# Designing a minibinder against a YdhG-like domain

The starting design is a helical minibinder of 67 residues that lays its second, third and fourth helices against a YdhG-like domain-containing protein from the Terrabacteria group. All structures and binding effects described here are computed, not measured.

Target sequence: MMAAPASVEEYLVALPERQRVALGMLRKTIKAAAPGVTEAISYGMPAFKLNGRFLVSYAAFRNHCSLFPASEAVREALGEELKPYFTGKGTIRFSADEPLPGALVKRIVQVRIEEIAARSRR

Starting binder: EEEEEELLEALEEMEDEAALNAVVAKYFPLYRAGEFSKSDYRILRRLFVREYGDDGEDMLKDVLEHQ

In silico complex, binder last:
């Protein structure tokens, strides 16, 4: 339907205001939690990579926003704290009106960084 | 199955991110039009798993469900 955005900024500008604000906050939180990440559009969605490896991705949809991934490591590390947002499909969902708490996002990113580091040493 | 595997092998050798993103993007209109085959799903699933790892299929399902 829409042409794929060329940049994360282009993606965000095209969103309805509530989603743009919510994902803009999410973006800032992730960048602060993972210095040195790069960002690009991957398969139509904003994605962060660390050392060339997928870190996290996020998107706005008609009726919700998502943060990816709810990997096994993320689910095990966060446990009960993640359950309100976990849909059972390996994704973390939230509404633009109830954004993910910044502390939770920071913990998700930290777990993902450790997960990537462990895979790189194999 | 042989054609699908040959296509996936060619796509795996594709290093141009912009070209690969364009290929993936062609599948979303097929899904919205109701013309999305089981083979299309398997191809897209493998691309998502390649790009995003073990969680790639769950990401794909979320994206498709809300197209």
């Amino acid at each position: 339907m829409m042409a794929a955005p060329a940049s994360v900024e282009e993606y965000l500008v095209a969103l309805p205001e509530r989603q743009r604000v919510a994902l803009g906050m999410l973006r800032k939180t992730i960048k602060a939690a993972a210095p040195g990440v790069t960002e690009a559009i991957s398969y139509g969605m904003p994605a962060f990579k660390l050392n060339g490896r997928f870190l996290v991705s996020y998107a706005a949809f008609r009726n919700h926003c998502s943060l990816f991934p709810a990997s096994e490591a993320v689910r095990e590390a966060l446990g009960e704290e993640l359950k309100p947002y976990f849909t059972g499909k390996g994704t973390i969902r939230f509404s633009a009106d109830e954004p993910l708490p910044g502390a939770l996002v920071k913990r998700i990113v930290q777990v993902r960084i450790e997960e990537i580091a462990a895979r790189s040493r194999r | 199955e042989e054609e699908e595997e040959e296509l996936l092998e060619a796509l795996e050798e594709m290093e141009d991110e912009a070209a690969l993103n364009a290929v993936v993007a062609k599948y979303f209109p097929l899904y919205r039009a109701g013309e999305f085959s089981k083979s299309d799903y398997r191809i897209l699933r493998r691309l998502f798993v390649r790009e995003y790892g073990d969680d790639g299929e769950d990401m794909l399902k979320d994206v498709l469900e809300h197209q």

Binder helices 2 and 3 surround the target's Tyr43, with Glu17 and Glu51 both forming salt bridges to target Lys49. Helix 4 crosses the target's strands at Phe54, Phe61 and Phe68 and reaches the loop bearing Lys89. Each candidate is made from, and compared with, the best design so far, called the parent sequence.

## Around the target's Ser42 and Lys49

The first change, E17Q, removes the charge that pairs binder Glu17 with target Lys49. The predicted effect on binding is a gain, and the candidate becomes the parent sequence. Gln17 only grazes Lys49 and target residues 41 to 43. The bridge may be dispensable because Glu51 already serves that lysine.

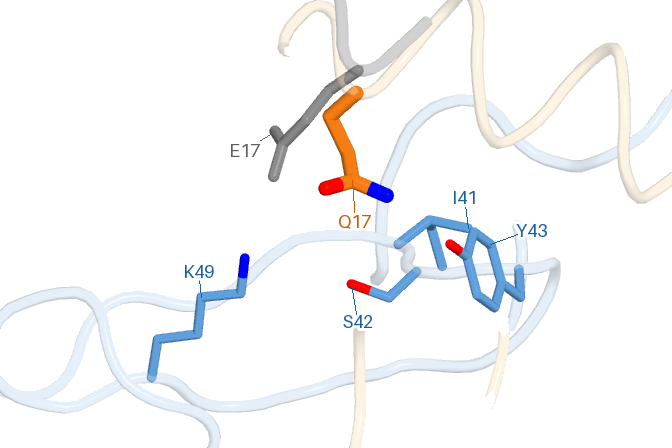
E17Q beside target Ile41, Ser42, Tyr43 and Lys49, with the old side chain gray, the new one orange and target residues blue. These views use one predicted model apiece and draw its polar contacts as dashes; only those that persist from model to model count as bonds in the text.

E51Q+D58H+M59F alters that remaining glutamate, which also hydrogen-bonds to target Ser42, together with Asp58, against target Lys89 and Gly90, and Met59, against target Phe54 and Phe68. What this candidate does to predicted binding is reduce it sharply. It has no reliable placement, and the loss cannot be divided among the changes.

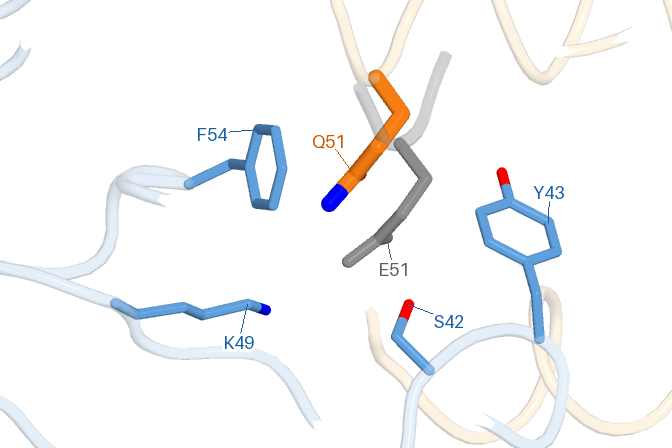
E51Q with target Ser42, Tyr43, Lys49 and Phe54.

N21L replaces an amide that hydrogen-bonds to the backbone of target Ile41 and Tyr43. The variant is expected to lose much of its affinity, and its position becomes uncertain. Leucine is similar in size but cannot make those bonds, which probably anchor helix 2.

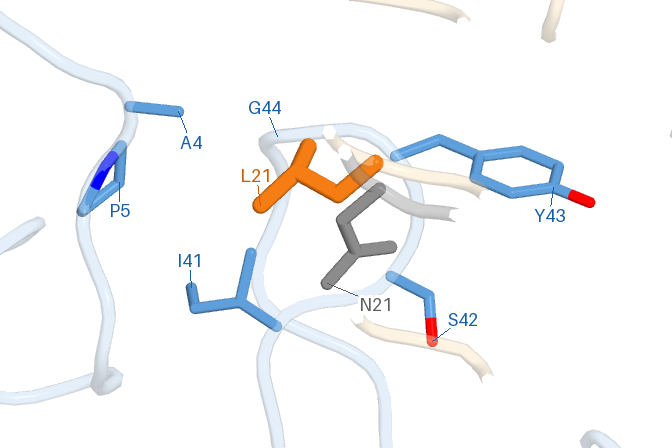
N21L laid onto the parent sequence's pose, near target Ile41, Ser42, Tyr43 and Gly44.

Q17Y puts an aromatic ring where glutamine brushes the target near Lys49. Predicted binding falls far below that of the parent sequence. No dependable complex emerges; since glutamate and glutamine both fit, the ring may be too bulky.

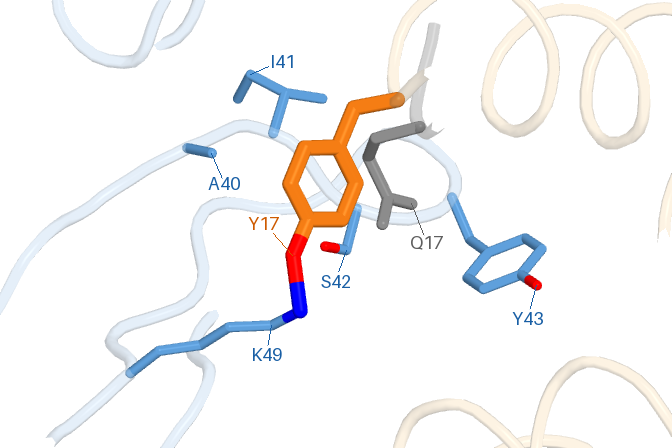
Q17Y with target Ile41, Ser42, Tyr43 and Lys49.

## The target's aromatic surface and its margins

A22K+Y52F+D55F changes Ala22, which has no lasting contact, Tyr52, which hydrogen-bonds to the backbone of target Ser42, and Asp55, which rests on target Pro69 and Ser71. The computed verdict is a gain, and all three are carried forward. Phe52 gives up the hydrogen bond but adds target Met45 to its neighbours Ser42, Tyr43 and Phe54. Phe55 extends to target Phe54 and Arg112, while Lys22 stays uninvolved. Better nonpolar coverage is a plausible cause, though no change is tested alone.

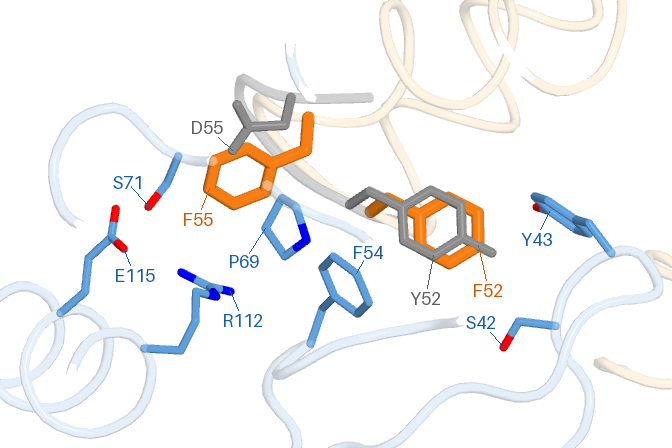
Y52F and D55F with target Ser42, Tyr43, Phe54, Pro69, Ser71 and Arg112.

L47M+E65N+H66E alters Leu47, which lies against target Tyr43 and hydrogen-bonds to it through the backbone, Glu65, now without a stable partner, and His66, against target Phe61 and His64. The modelled effect is a large reduction in binding. The new residues keep the same contacts, which leaves the loss unexplained.

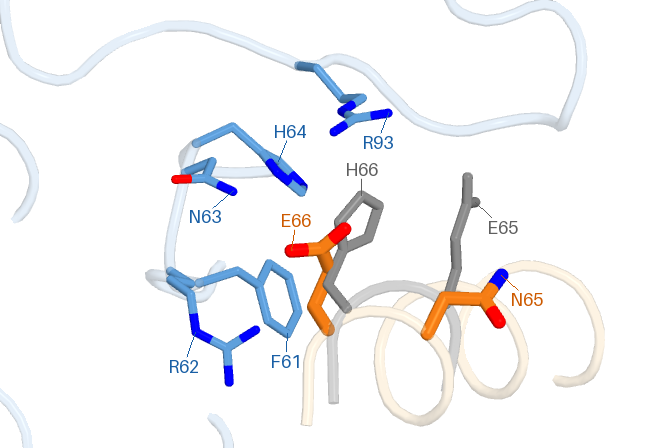
H66E and E65N near target Phe61, His64 and Arg93.

V24I+F28Y+F55Y enlarges Val24, against target Tyr43, and adds hydroxyls to Phe28, which skims that tyrosine, and to Phe55, which spans target Phe54, Pro69, Ser71 and Arg112. This candidate is predicted to lose affinity. Ile24 and binder Leu20 touch Tyr43, and Tyr28 bonds to its backbone. Tyr55 bonds to the backbone of target Glu72 but leaves Phe54 and Arg112, possibly a poor trade.

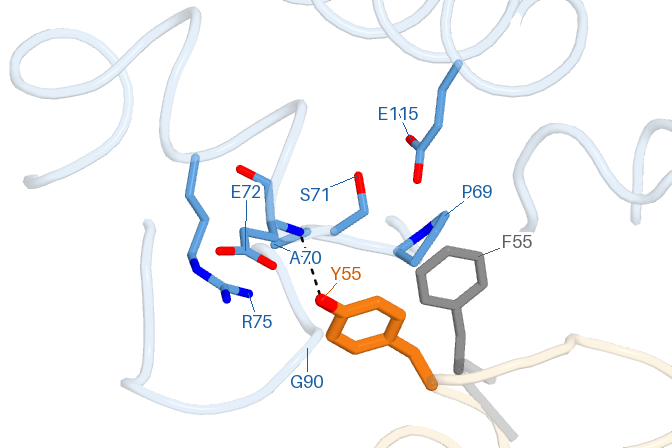
F55Y with target Pro69, Ser71 and Glu72.

V24A+F28Y+L47Y reshapes three binder residues bordering target Tyr43. Predicted binding drops steeply, and the binder cannot be placed with confidence. Shrinking one wall of the tyrosine's pocket while enlarging another may spoil the fit.

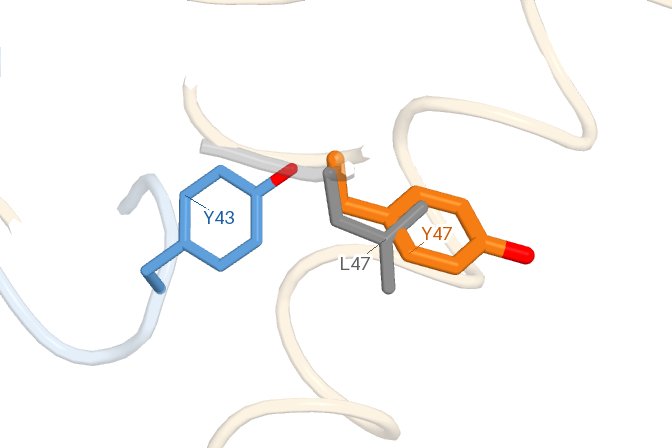
L47Y beside target Tyr43.

## Helix 4 and the target's Phe61 and His64

D62H+H66N replaces Asp62, which touches target Phe68 and Thr91 and pairs with Arg93, and His66, against target Phe61 and His64. The prediction is a gain, giving a new parent sequence. His62 loses the salt bridge but keeps the other neighbours, reaches target Phe61 and His64, and hydrogen-bonds to His64 and Ser66. Asn66 retains its predecessor's contacts. A ring with polar nitrogens may suit this mixed surface, although the smaller residue at 66 could also contribute.

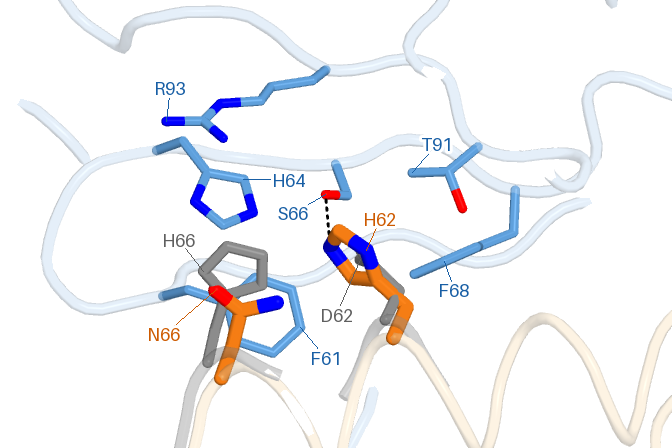
D62H and H66N with target Phe61, His64, Ser66, Phe68, Thr91 and Arg93.

F28Y+A33K+H62T exchanges that histidine along with Phe28 and Ala33, neither of which has a persistent contact here. It does essentially nothing to predicted binding and is not kept. Tyr28 meets target Met1 and bonds to the Tyr43 backbone, while Lys33 finds no partner. Thr62 touches target Phe61 and Phe68 and bonds to Thr91, but both it and Asn66 lose target His64. Gains and losses may cancel.

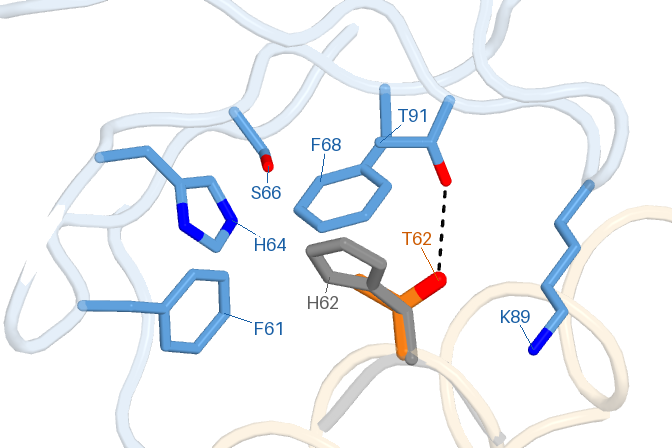
H62T with target Phe61, His64, Ser66, Phe68 and Thr91.

## The helices flanking the target's Tyr43

E51L+D58E+V63W changes Glu51, the partner of target Ser42 and Lys49, Asp58, beside target Lys89, and Val63, against target Met45 and Phe61. The candidate is expected to lose affinity heavily, and no credible pose is found. Leucine cannot make the glutamate's polar contacts, and tryptophan may crowd its site.

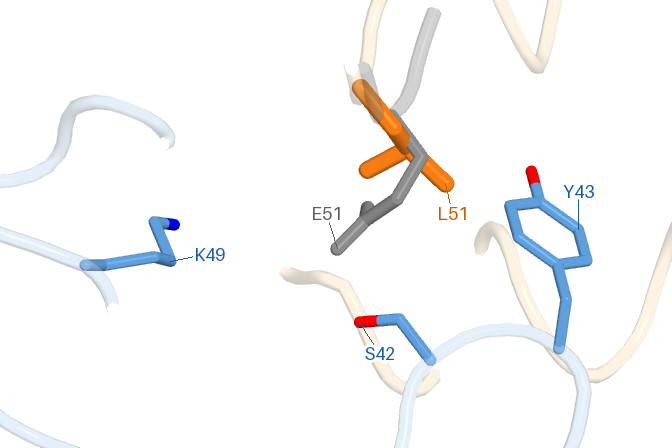
E51L with target Ser42, Tyr43 and Lys49.

E51Q alone tests the charge that pairs with target Lys49. Computed binding is far lower. Gln51 still bonds to target Ser42, but the salt bridge disappears. Binder Asn21 also loses its bonds to the target backbone, while Leu20 and Val23 come against target Tyr43. The charge therefore seems to help hold helix 2 in register, and its removal could account for both earlier losses involving position 51.

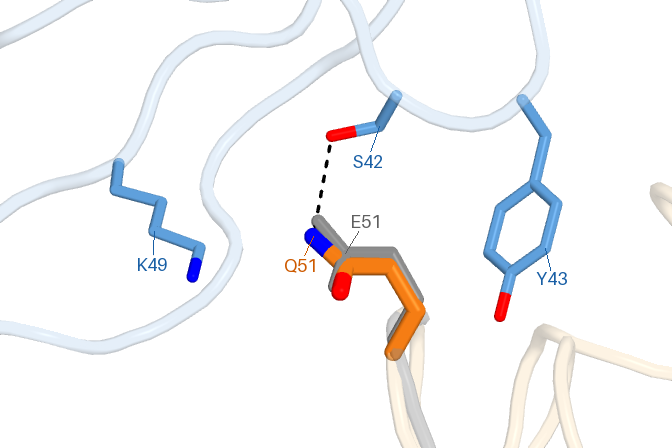
E51Q with target Ser42, Tyr43 and Lys49.

A18P+F28Y+P29A changes three helix 2 residues that lack steady contact with the target. The predicted result is a gain, and all three enter the parent sequence. Tyr28 lies against target Met1 and Tyr43 and bonds to the latter's backbone, and binder Val63 also reaches Met1. Pro18 and Ala29 make no lasting contact. Earlier candidates with Tyr28 did not improve, so context may matter: removing Pro29 could let the helix seat the ring better.

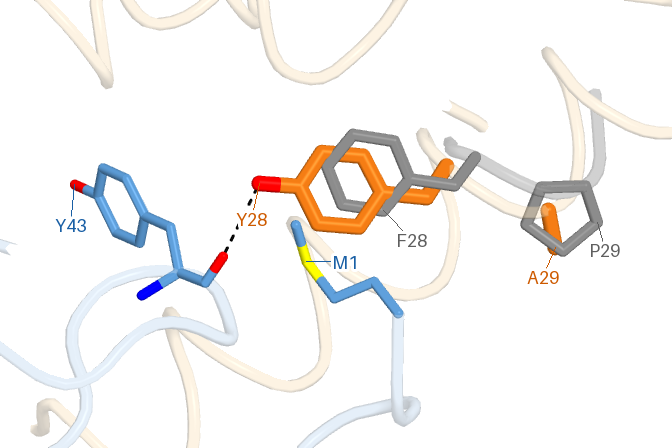
F28Y and P29A with target Met1 and Tyr43.

L47I moves the branch point of the side chain lying against target Tyr43. Its modelled effect is to reduce binding. Ile47 still touches the tyrosine but loses the backbone hydrogen bond; the binder's Val63 also parts from target Met1, and its Glu65 from target Lys89. Branching close to the backbone may shift the helix.

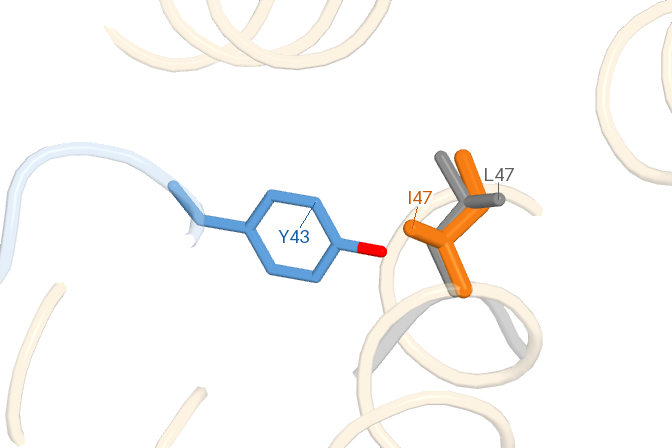
L47I beside target Tyr43.

## The binder's C-terminal stretch

Q67L replaces the terminal glutamine, which only grazes target Met1. The variant is expected to keep the affinity of the parent sequence, which is retained. Leu67 is equally peripheral and probably buries little surface.

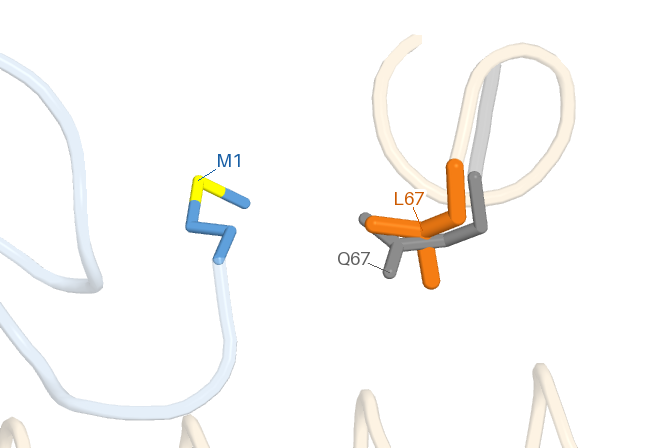
Q67L near target Met1.

V24I+D58N+N66A alters Val24, against target Tyr43, Asp58, against target Lys89, and Asn66, against target Phe61 and His64. Predicted binding goes down. Ile24 keeps its contact, Asn58 adds a bond to the Lys89 backbone, and binder His62 gains one to target Thr91. However, Ala66 no longer reaches His64, His62 loosens against it, and binder Val63 trades target Met1 for Phe61. Ile24, shared with an earlier loss, is also suspect.

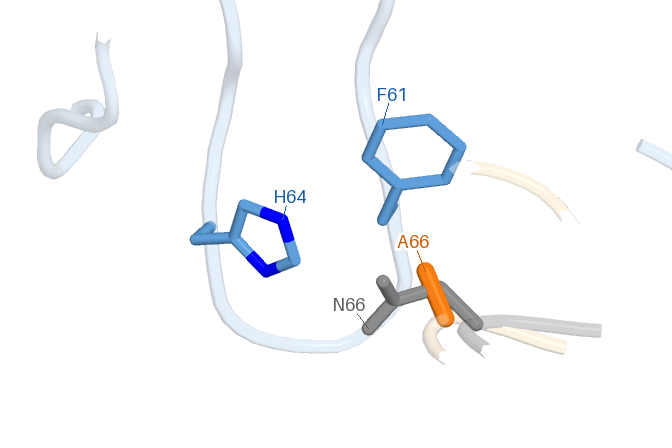
N66A with target Phe61 and His64.

D58G+H62T removes the side chain beside target Lys89 and replaces the histidine bonded to target His64 and Ser66. The computed verdict is no appreciable change, and the parent sequence stands. Gly58 hardly reaches Lys89, and Thr62 again bonds to target Thr91 as contact with His64 lapses. That lapse alone therefore seems insufficient to explain the preceding loss.

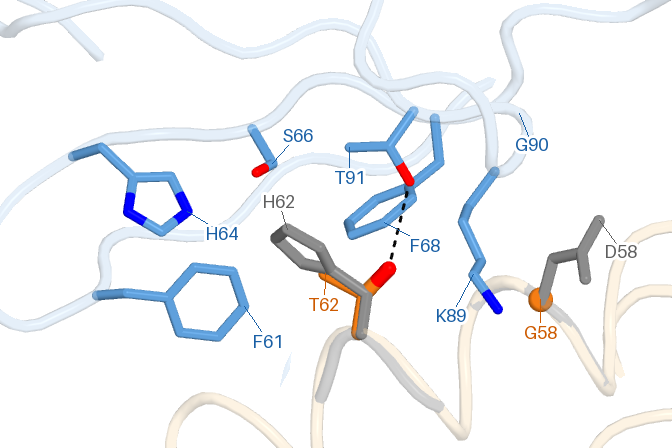
H62T and D58G with target Phe61, His64, Ser66, Phe68, Lys89 and Thr91.

## What the target asks of a binder

The best design combines E17Q+A18P+A22K+F28Y+P29A+Y52F+D55F+D62H+H66N. Its interface is modelled with confidence, and its predicted binding is far better than that of the starting design.

Final binder: EEEEEELLEALEEMEDQPALNKVVAKYYALYRAGEFSKSDYRILRRLFVREFGDFGEDMLKHVLENQ

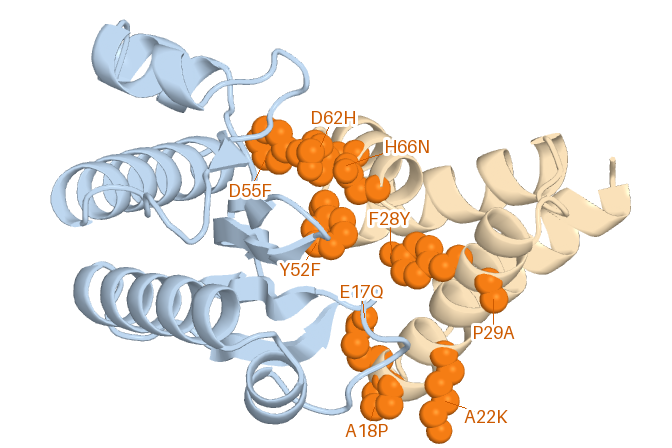
The final complex, with the target pale blue, the binder pale orange and side chains that differ from the start as orange spheres.

The predictions favor enclosing target Tyr43 with binder Val24, Tyr28, Leu47 and Phe48, secured by polar anchors: Asn21 for the target backbone and a negatively charged Glu51 for target Ser42 and Lys49. Position 17 does best with a neutral amide. On the evidence of combined changes, the surface around target Phe54 suits phenylalanines at binder positions 52 and 55, alongside Met59. Near target Phe61 and Phe68, His62 with Asn66 is favored, though threonine at 62 appears tolerated, and positions 58 and 67 seem permissive.

The changes to avoid, by these predictions, are neutralizing Glu51, replacing Asn21 with a nonpolar residue, placing a bulky ring at 17 and introducing isoleucine at 47. Extra hydrogen bonds are no guarantee of better predicted binding, particularly when existing packing is lost.